A nanobody against a bacterial prolyl 4-hydroxylase domain

Our target comes from a Gammaproteobacteria protein containing a prolyl 4-hydroxylase alpha subunit Fe(2+) 2OG dioxygenase domain. The site covers a helical stretch near the start of the chain, the loop and strand that follow, and the chain's final residue. All structures and binding effects here are computed estimates, and none has been tested experimentally.

Here is the target: MLELPQALRELLHAELQPLVEAWAGDYLVPTYVYGIREYLRGSILKMHRDRVETHIASVILNVDQQGVRTPWPLFMHDHQFRTHAVLLEPGEMLFYEGARLLHGRPEPFDGERYANVFVHYKCL

And here is the starting nanobody: QVQLVESGGGLVQAGGSLRLSCAASGFKHRIIMNAWYRQAPGKEREWVAAIRVIGGETKYADSVKGRFTISRDNAKNTVYLQMNSLKPEDTAVYYCYVQSLRQYWGQGTQVTVSA

This is the structural model for those sequences.
Amino acid sequence: MLELPQALRELLHAELQPLVEAWAGDYLVPTYVYGIREYLRGSILKMHRDRVETHIASVILNVDQQGVRTPWPLFMHDHQFRTHAVLLEPGEMLFYEGARLLHGRPEPFDGERYANVFVHYKCL
Amino acid sequence: QVQLVESGGGLVQAGGSLRLSCAASGFKHRIIMNAWYRQAPGKEREWVAAIRVIGGETKYADSVKGRFTISRDNAKNTVYLQMNSLKPEDTAVYYCYVQSLRQYWGQGTQVTVSA
Repeated sequence: MLELPQALRELLHAELQPLVEAWAGDYLVPTYVYGIREYLRGSILKMHRDRVETHIASVILNVDQQGVRTPWPLFMHDHQFRTHAVLLEPGEMLFYEGARLLHGRPEPFDGERYANVFVHYKCL
Repeated sequence: QVQLVESGGGLVQAGGSLRLSCAASGFKHRIIMNAWYRQAPGKEREWVAAIRVIGGETKYADSVKGRFTISRDNAKNTVYLQMNSLKPEDTAVYYCYVQSLRQYWGQGTQVTVSA
């Protein structure tokens, strides 16, 4: 994982917050911004829920994809137990309720690099 | 330098009222939201009330709805918490919270509500 400078992490939280709050319909408090997380060939992210204390509302920002041979979706449940397959391109982002909804990438990555930034918020 | 100065705490009998103040200074970036949190001995810190600076929207924890009112004086950059109908379970250290580019906390002010 590549570290982001603190000033950039703070800027990401502040700039995204009004968008995530509008989407969530509630007040949020910044908690954490991960650096750039890189996935390499064969990577799997098991289906899981995130920590409720820090990950009530989250953003995935896709920053890079290299050598991708097959699409690598994020699978995510909705509140009605349906499973959705979400594909992102570099520069796109997804808002999601990671603490409430099962999500993951259970299929092995077939590519050279897939890189995301994750931004997290909690409730008041 | 950023400073938060809390005041207005003290000892009051159940059913009484107190008004907390938090004066903010030294901010280089716009304040987005103010809130009050509280922490009783041996308990986790909990959120009490919030107000957006732009638009003035307020939100309250269920335990204080109808009794507490958060407000803001934009000219003084000061946030207030009017606490009415106080109960012994409201006894806590109350913390001012300011969200700007960063998050800032006051040093806390003690509120004690006697039976």

Numbering runs sequentially along each chain, without an antibody scheme. Every edit is to the binder, and each round is compared with the best design so far, which we call the template.

We begin with Ala50 to Thr, Leu101 to Val and Arg102 to Lys. The predicted effect is weaker binding, so the template stays. In CDR2, Ala50 sits against the target's Tyr27 and Leu124. In CDR3, Leu101 touches the target's Glu10 and Leu11, and Arg102 forms a salt bridge with Glu10. The variant has no reliable pose, so we cannot tell which contact suffers.

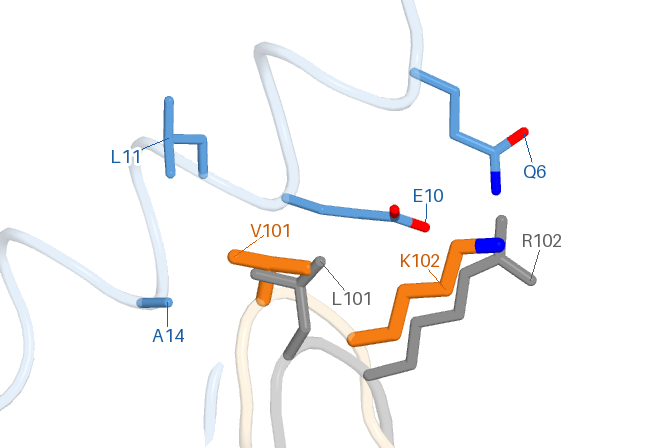
Leu101 to Val and Arg102 to Lys near the target's Glu10 and Leu11, with old side chains gray, new ones orange and target residues blue. In every panel, a dashed line is a polar contact in that particular model; only those that persist from model to model count as bonds in the text.

Round two combines Ala50 to Thr, Leu101 to Lys and Arg102 to Ile. With these in place, the binder is predicted to hold more loosely, and we discard them. Again the pose is uncertain. Isoleucine cannot form a salt bridge with the target's Glu10, which is one plausible cost.

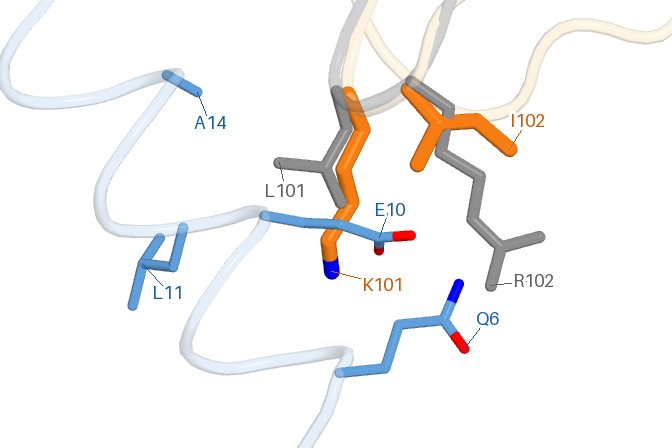
Leu101 to Lys and Arg102 to Ile, laid onto the template's pose near the target's Glu10 and Leu11.

Next come Met33 to Ala, Arg52 to Asp and Arg102 to Ala. The bottom line is poorer predicted binding, and the template stands. Met33 in CDR1 and Arg52 in CDR2 both lean on the target's Tyr27, and Arg52 pairs with its Glu21. No dependable pose emerges, perhaps because two salt bridges become impossible and Asp52 would face a like charge.

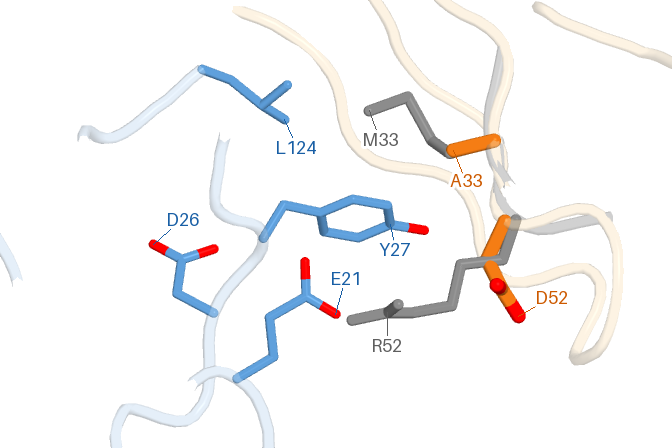
Arg52 to Asp and Met33 to Ala, laid onto the template's pose near the target's Glu21 and Tyr27.

Round four pairs Ala50 to Met with Leu101 to Lys. The model suggests lower affinity, so neither is kept. The binder has no convincing placement, even with its salt-bridging residues intact. Methionine may crowd the target's Tyr27 and Leu124, or lysine may suit Leu11 poorly.

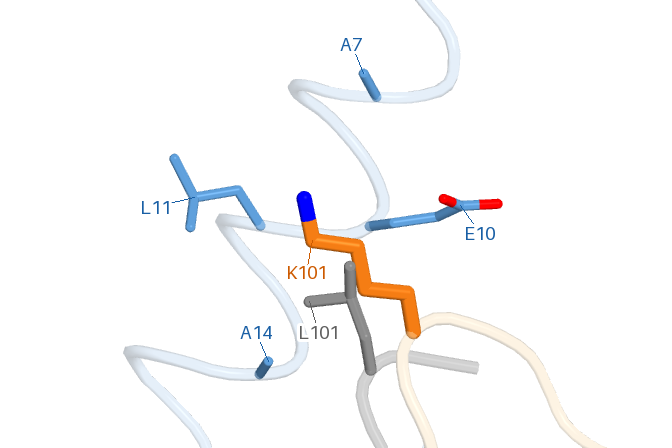
Leu101 to Lys near the target's Glu10, Leu11 and Ala14.

Now take Ile51 to Leu and Gln103 to Leu. Binding is expected to weaken, and we keep the template. Ile51 in CDR2 only grazes the target's Tyr27, whereas Gln103 in CDR3 rests on its Pro30 and hydrogen bonds to that residue's backbone. A leucine side chain cannot make this bond, which may explain why the pose becomes uncertain.

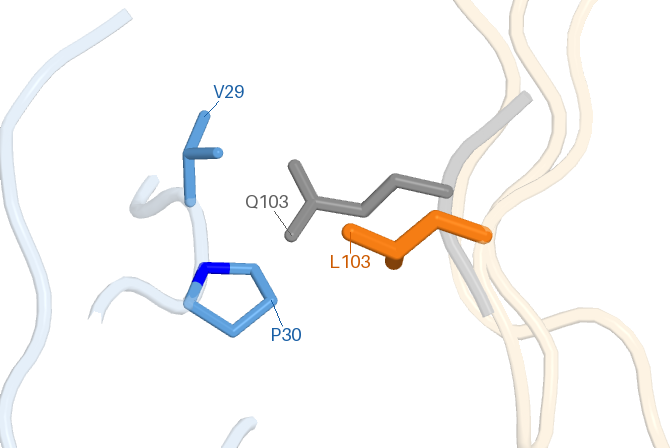
Gln103 to Leu beside the target's Val29 and Pro30.

Round six brings Glu57 to Ser and Leu101 to Arg. Once these are made, the binder is predicted to hold far more tightly, and this becomes the template. In CDR2, Ser57 keeps the backbone hydrogen bond to the target's Tyr27 and trades glutamate's packing for a second hydrogen bond. Its neighbor Thr58 gains a backbone bond to Tyr27 too. Arg101 lies against the target's Glu10 and Leu11, as leucine did. The new bonds are an attractive explanation, but we cannot divide the credit between the edits.

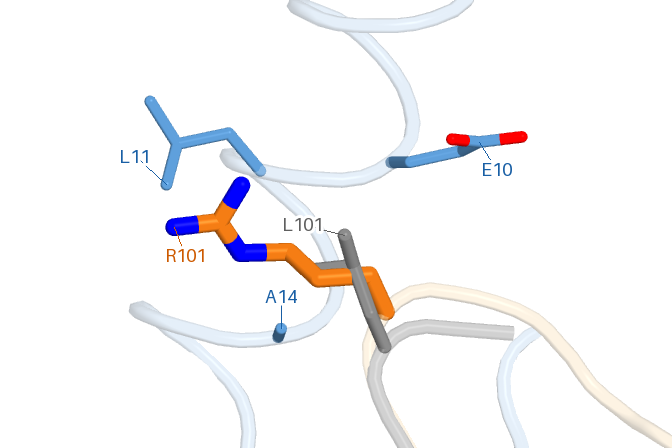
Leu101 to Arg beside the target's Glu10, Leu11 and Ala14.

We turn to Ile54 to Arg and Gln103 to Glu. The predicted result is poorer binding, and neither is retained. Position 54 in CDR2 has no lasting target contact either way. Glu103 still rests on the target's Pro30 but loses the hydrogen bond, presumably because a carboxylate has no hydrogen to offer a backbone carbonyl. Arg101 also slips off the target's Glu10.

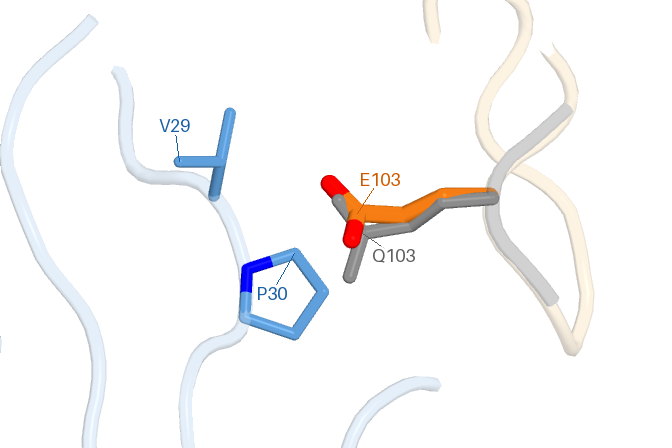
Gln103 to Glu beside the target's Val29 and Pro30.

Round eight is Arg52 to Gln with Arg101 to Tyr. The model puts affinity far lower, so the template holds. Neutral glutamine cannot reproduce the salt bridge to the target's Glu21, and tyrosine brings a rigid ring toward its Glu10 and Leu11. Without a trustworthy pose, both remain suspects.

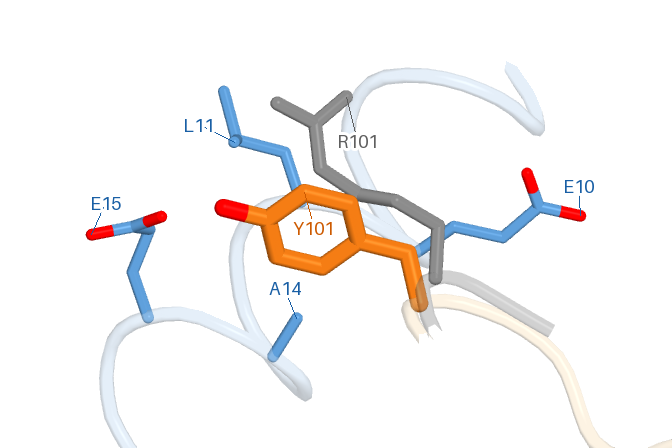
Arg101 to Tyr, laid onto the template's pose near the target's Glu10, Leu11 and Glu15.

Then we have Met33 to Leu, Asn34 to Met and Gln103 to Glu. The computed effect is weaker binding, and the set is dropped. Leu33 preserves the packing on the target's Tyr27, and position 34 in CDR1 makes no regular target contact. As in round seven, Glu103 loses the bond to the target's Pro30, and Arg101 leaves its Glu10.

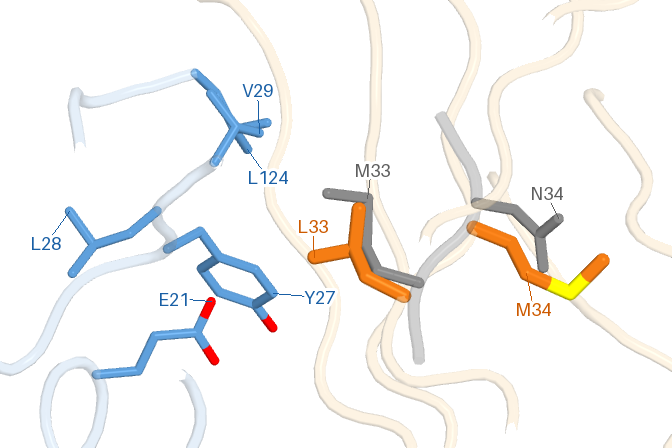
Met33 to Leu and Asn34 to Met, with the target's Tyr27, Leu28 and Val29.

Round ten joins Arg30 to Pro with Gln103 to Glu. With this pair, the modelled binder holds more loosely, so the template is unchanged. The binder's position 30, in CDR1, has no stable target contact before or after. Glu103 again misses the backbone of the target's Pro30. That shared loss, across different companion edits, suggests this hydrogen bond matters.

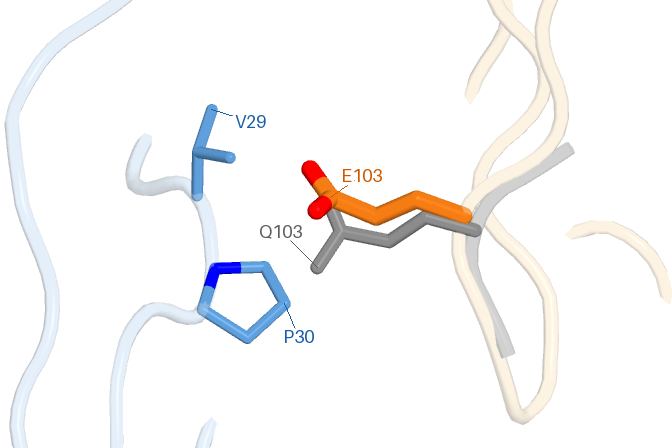
Gln103 to Glu next to the target's Val29 and Pro30.

Consider Arg52 to Trp, Thr58 to Leu and Lys59 to Phe, all in CDR2. The bottom line is much poorer predicted binding, and we set them aside. Arg52 and Lys59 both touch the target's Tyr27 while pairing with its Glu21 and Asp26 respectively, and Thr58 supplies a backbone bond. No credible pose remains. Aromatic rings might pack against tyrosine, but they cannot replace those charge pairs.

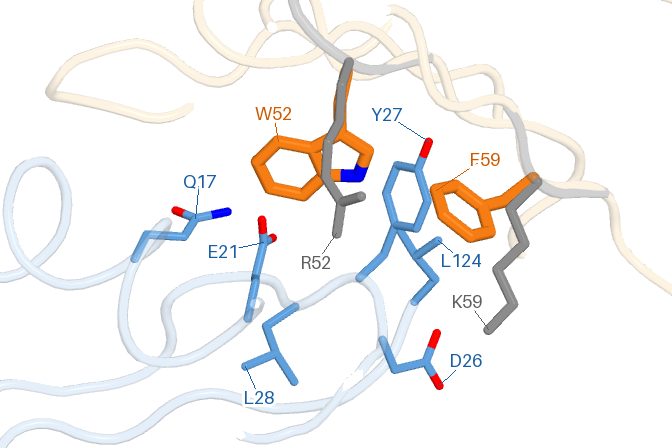
Arg52 to Trp and Lys59 to Phe, laid onto the template's pose near the target's Glu21, Asp26 and Tyr27.

Round twelve makes Arg52 to Asn, Gln99 to Trp and Arg102 to Tyr. The model suggests a steep fall in affinity, and the template stays. Gln99 in CDR3 hydrogen bonds to the target's Gln17 and touches its Pro30. Adding bulk there while removing two salt-bridging arginines may be why the binder has no settled pose.

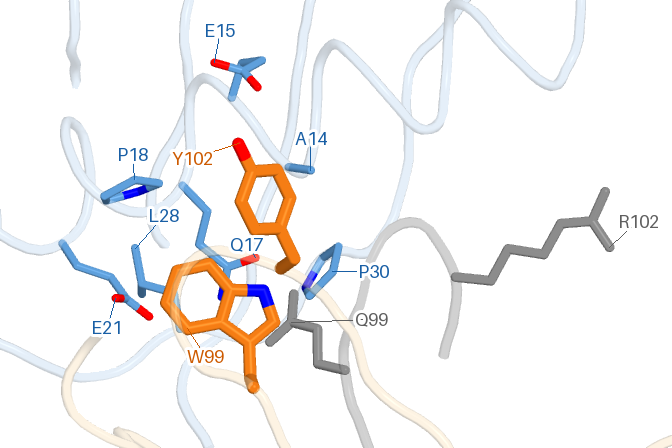
Gln99 to Trp and Arg102 to Tyr, with the target's Gln17, Glu21 and Pro30.

Next are Asn34 to Met and Gly55 to Asp. The predicted effect is stronger binding, and this is our new template. Neither position, in CDR1 and CDR2 respectively, touches the target consistently before or after. Met33 actually loosens from the target's Tyr27, and Arg101 from its Glu10, so the contacts do not explain the gain.

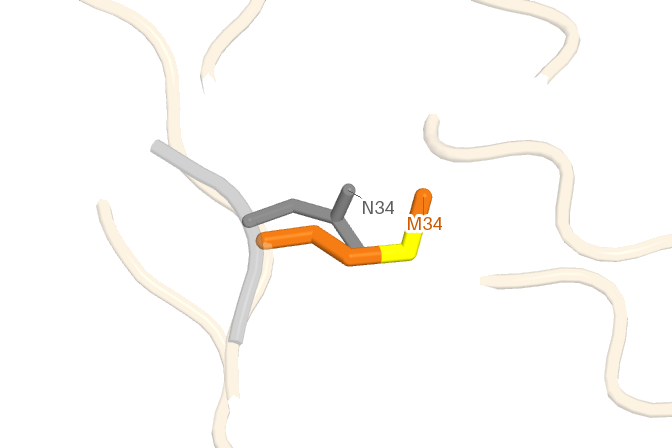
Asn34 to Met, with no target residue close enough to be drawn.

Round fourteen tries His29 to Phe and Gln99 to Asn. With both installed, the binder is expected to bind about as before, so we keep the template. Position 29 in CDR1 has no persistent contact either way. Asn99 retains the hydrogen bond to the target's Gln17 and the packing on its Pro30, so a shorter amide apparently serves.

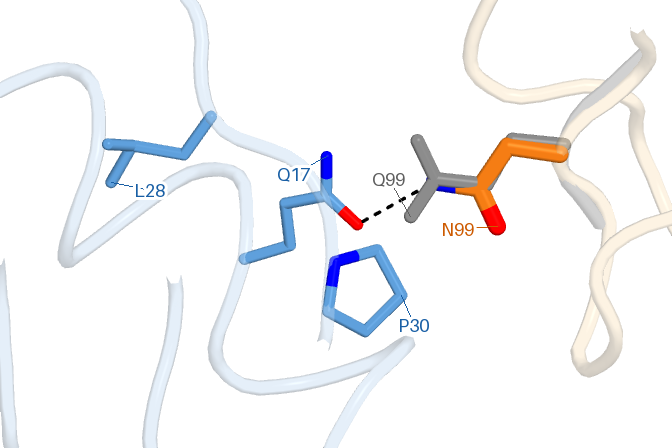
Gln99 to Asn near the target's Gln17, Leu28 and Pro30.

Now come Met33 to Leu, Val53 to Pro and Ile54 to Arg. The bottom line is improved predicted binding, and all three enter the template. Met33 only brushes the target here, while Leu33 packs against its Tyr27, although the binder's Ala50 loses that contact. Positions 53 and 54 in CDR2 make no sustained contact. Leucine's fit may help, but it is not tested alone. Leu33, Arg54 and Met34 all appeared earlier alongside Glu103, which adds to the suspicion that glutamate caused those setbacks.

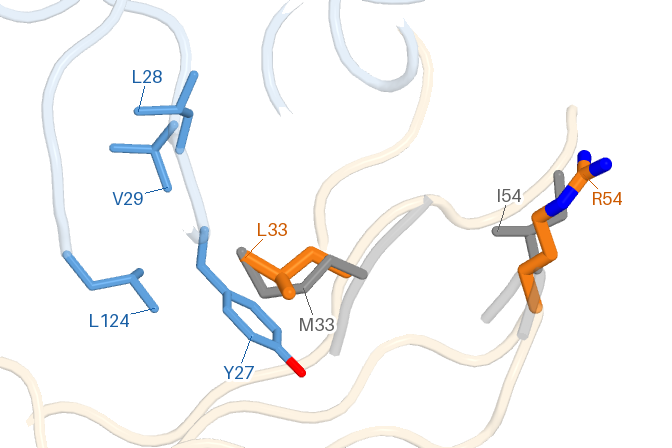
Met33 to Leu and Ile54 to Arg, with the target's Tyr27, Leu28, Val29 and Leu124.

Round sixteen is Arg52 to Tyr with Arg102 to Tyr. The model leaves affinity far lower, and both are rejected. The pose is again unreliable. Tyrosine can pack and hydrogen bond, but it lacks the positive charge that paired these arginines with the target's Glu21 and Glu10.

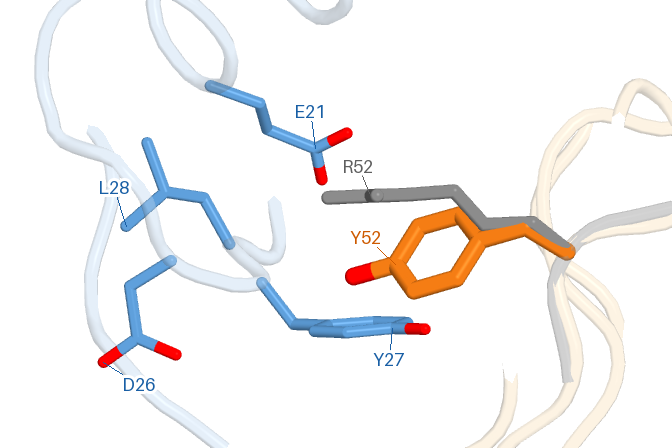
Arg52 to Tyr, laid onto the template's pose near the target's Glu21, Asp26 and Tyr27.

The best design is therefore the template from round fifteen, carrying Leu33, Met34, Pro53, Arg54, Asp55, Ser57 and Arg101. It is predicted to bind far better than the start, with moderate confidence in the interface.

Here is its sequence: QVQLVESGGGLVQAGGSLRLSCAASGFKHRIILMAWYRQAPGKEREWVAAIRPRDGSTKYADSVKGRFTISRDNAKNTVYLQMNSLKPEDTAVYYCYVQSRRQYWGQGTQVTVSA

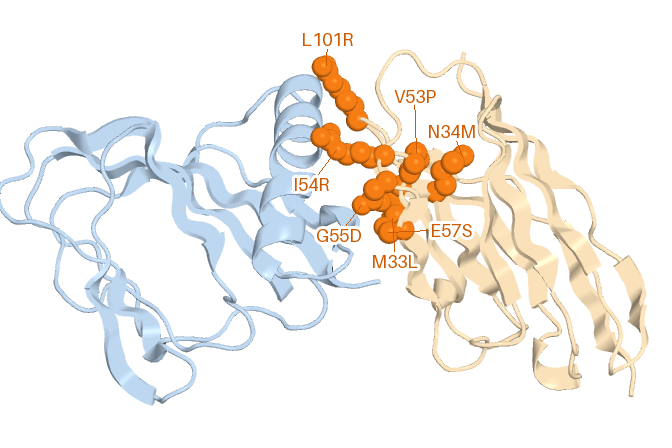
The final complex, with the target pale blue, the binder pale orange and side chains that differ from the start as orange spheres.

So what does this target want? The predictions favor positive side chains opposite its acidic residues: the binder's Arg52 at Glu21, Lys59 at Asp26 and Arg102 at Glu10. Every variant replacing one of these fares worse, though always with other edits present.

The target's Tyr27 is the hub, and the favored design surrounds it with hydrophobic Leu33, the long chains of Arg52 and Lys59, and hydrogen bonds from small, polar Ser57 and the Thr58 backbone. Elsewhere, the binder's Ile32 meets Ala14 and Gln17, Trp47 meets Leu124, Tyr97 meets Val29, and Arg101 meets Leu11.

The predictions also favor amides in CDR3: glutamine or asparagine at 99 for the target's Gln17, and glutamine at 103 for its Pro30 backbone. They argue against glutamate or leucine at 103, against trading the salt bridges for aromatic bulk and, more tentatively, against enlarging Ala50.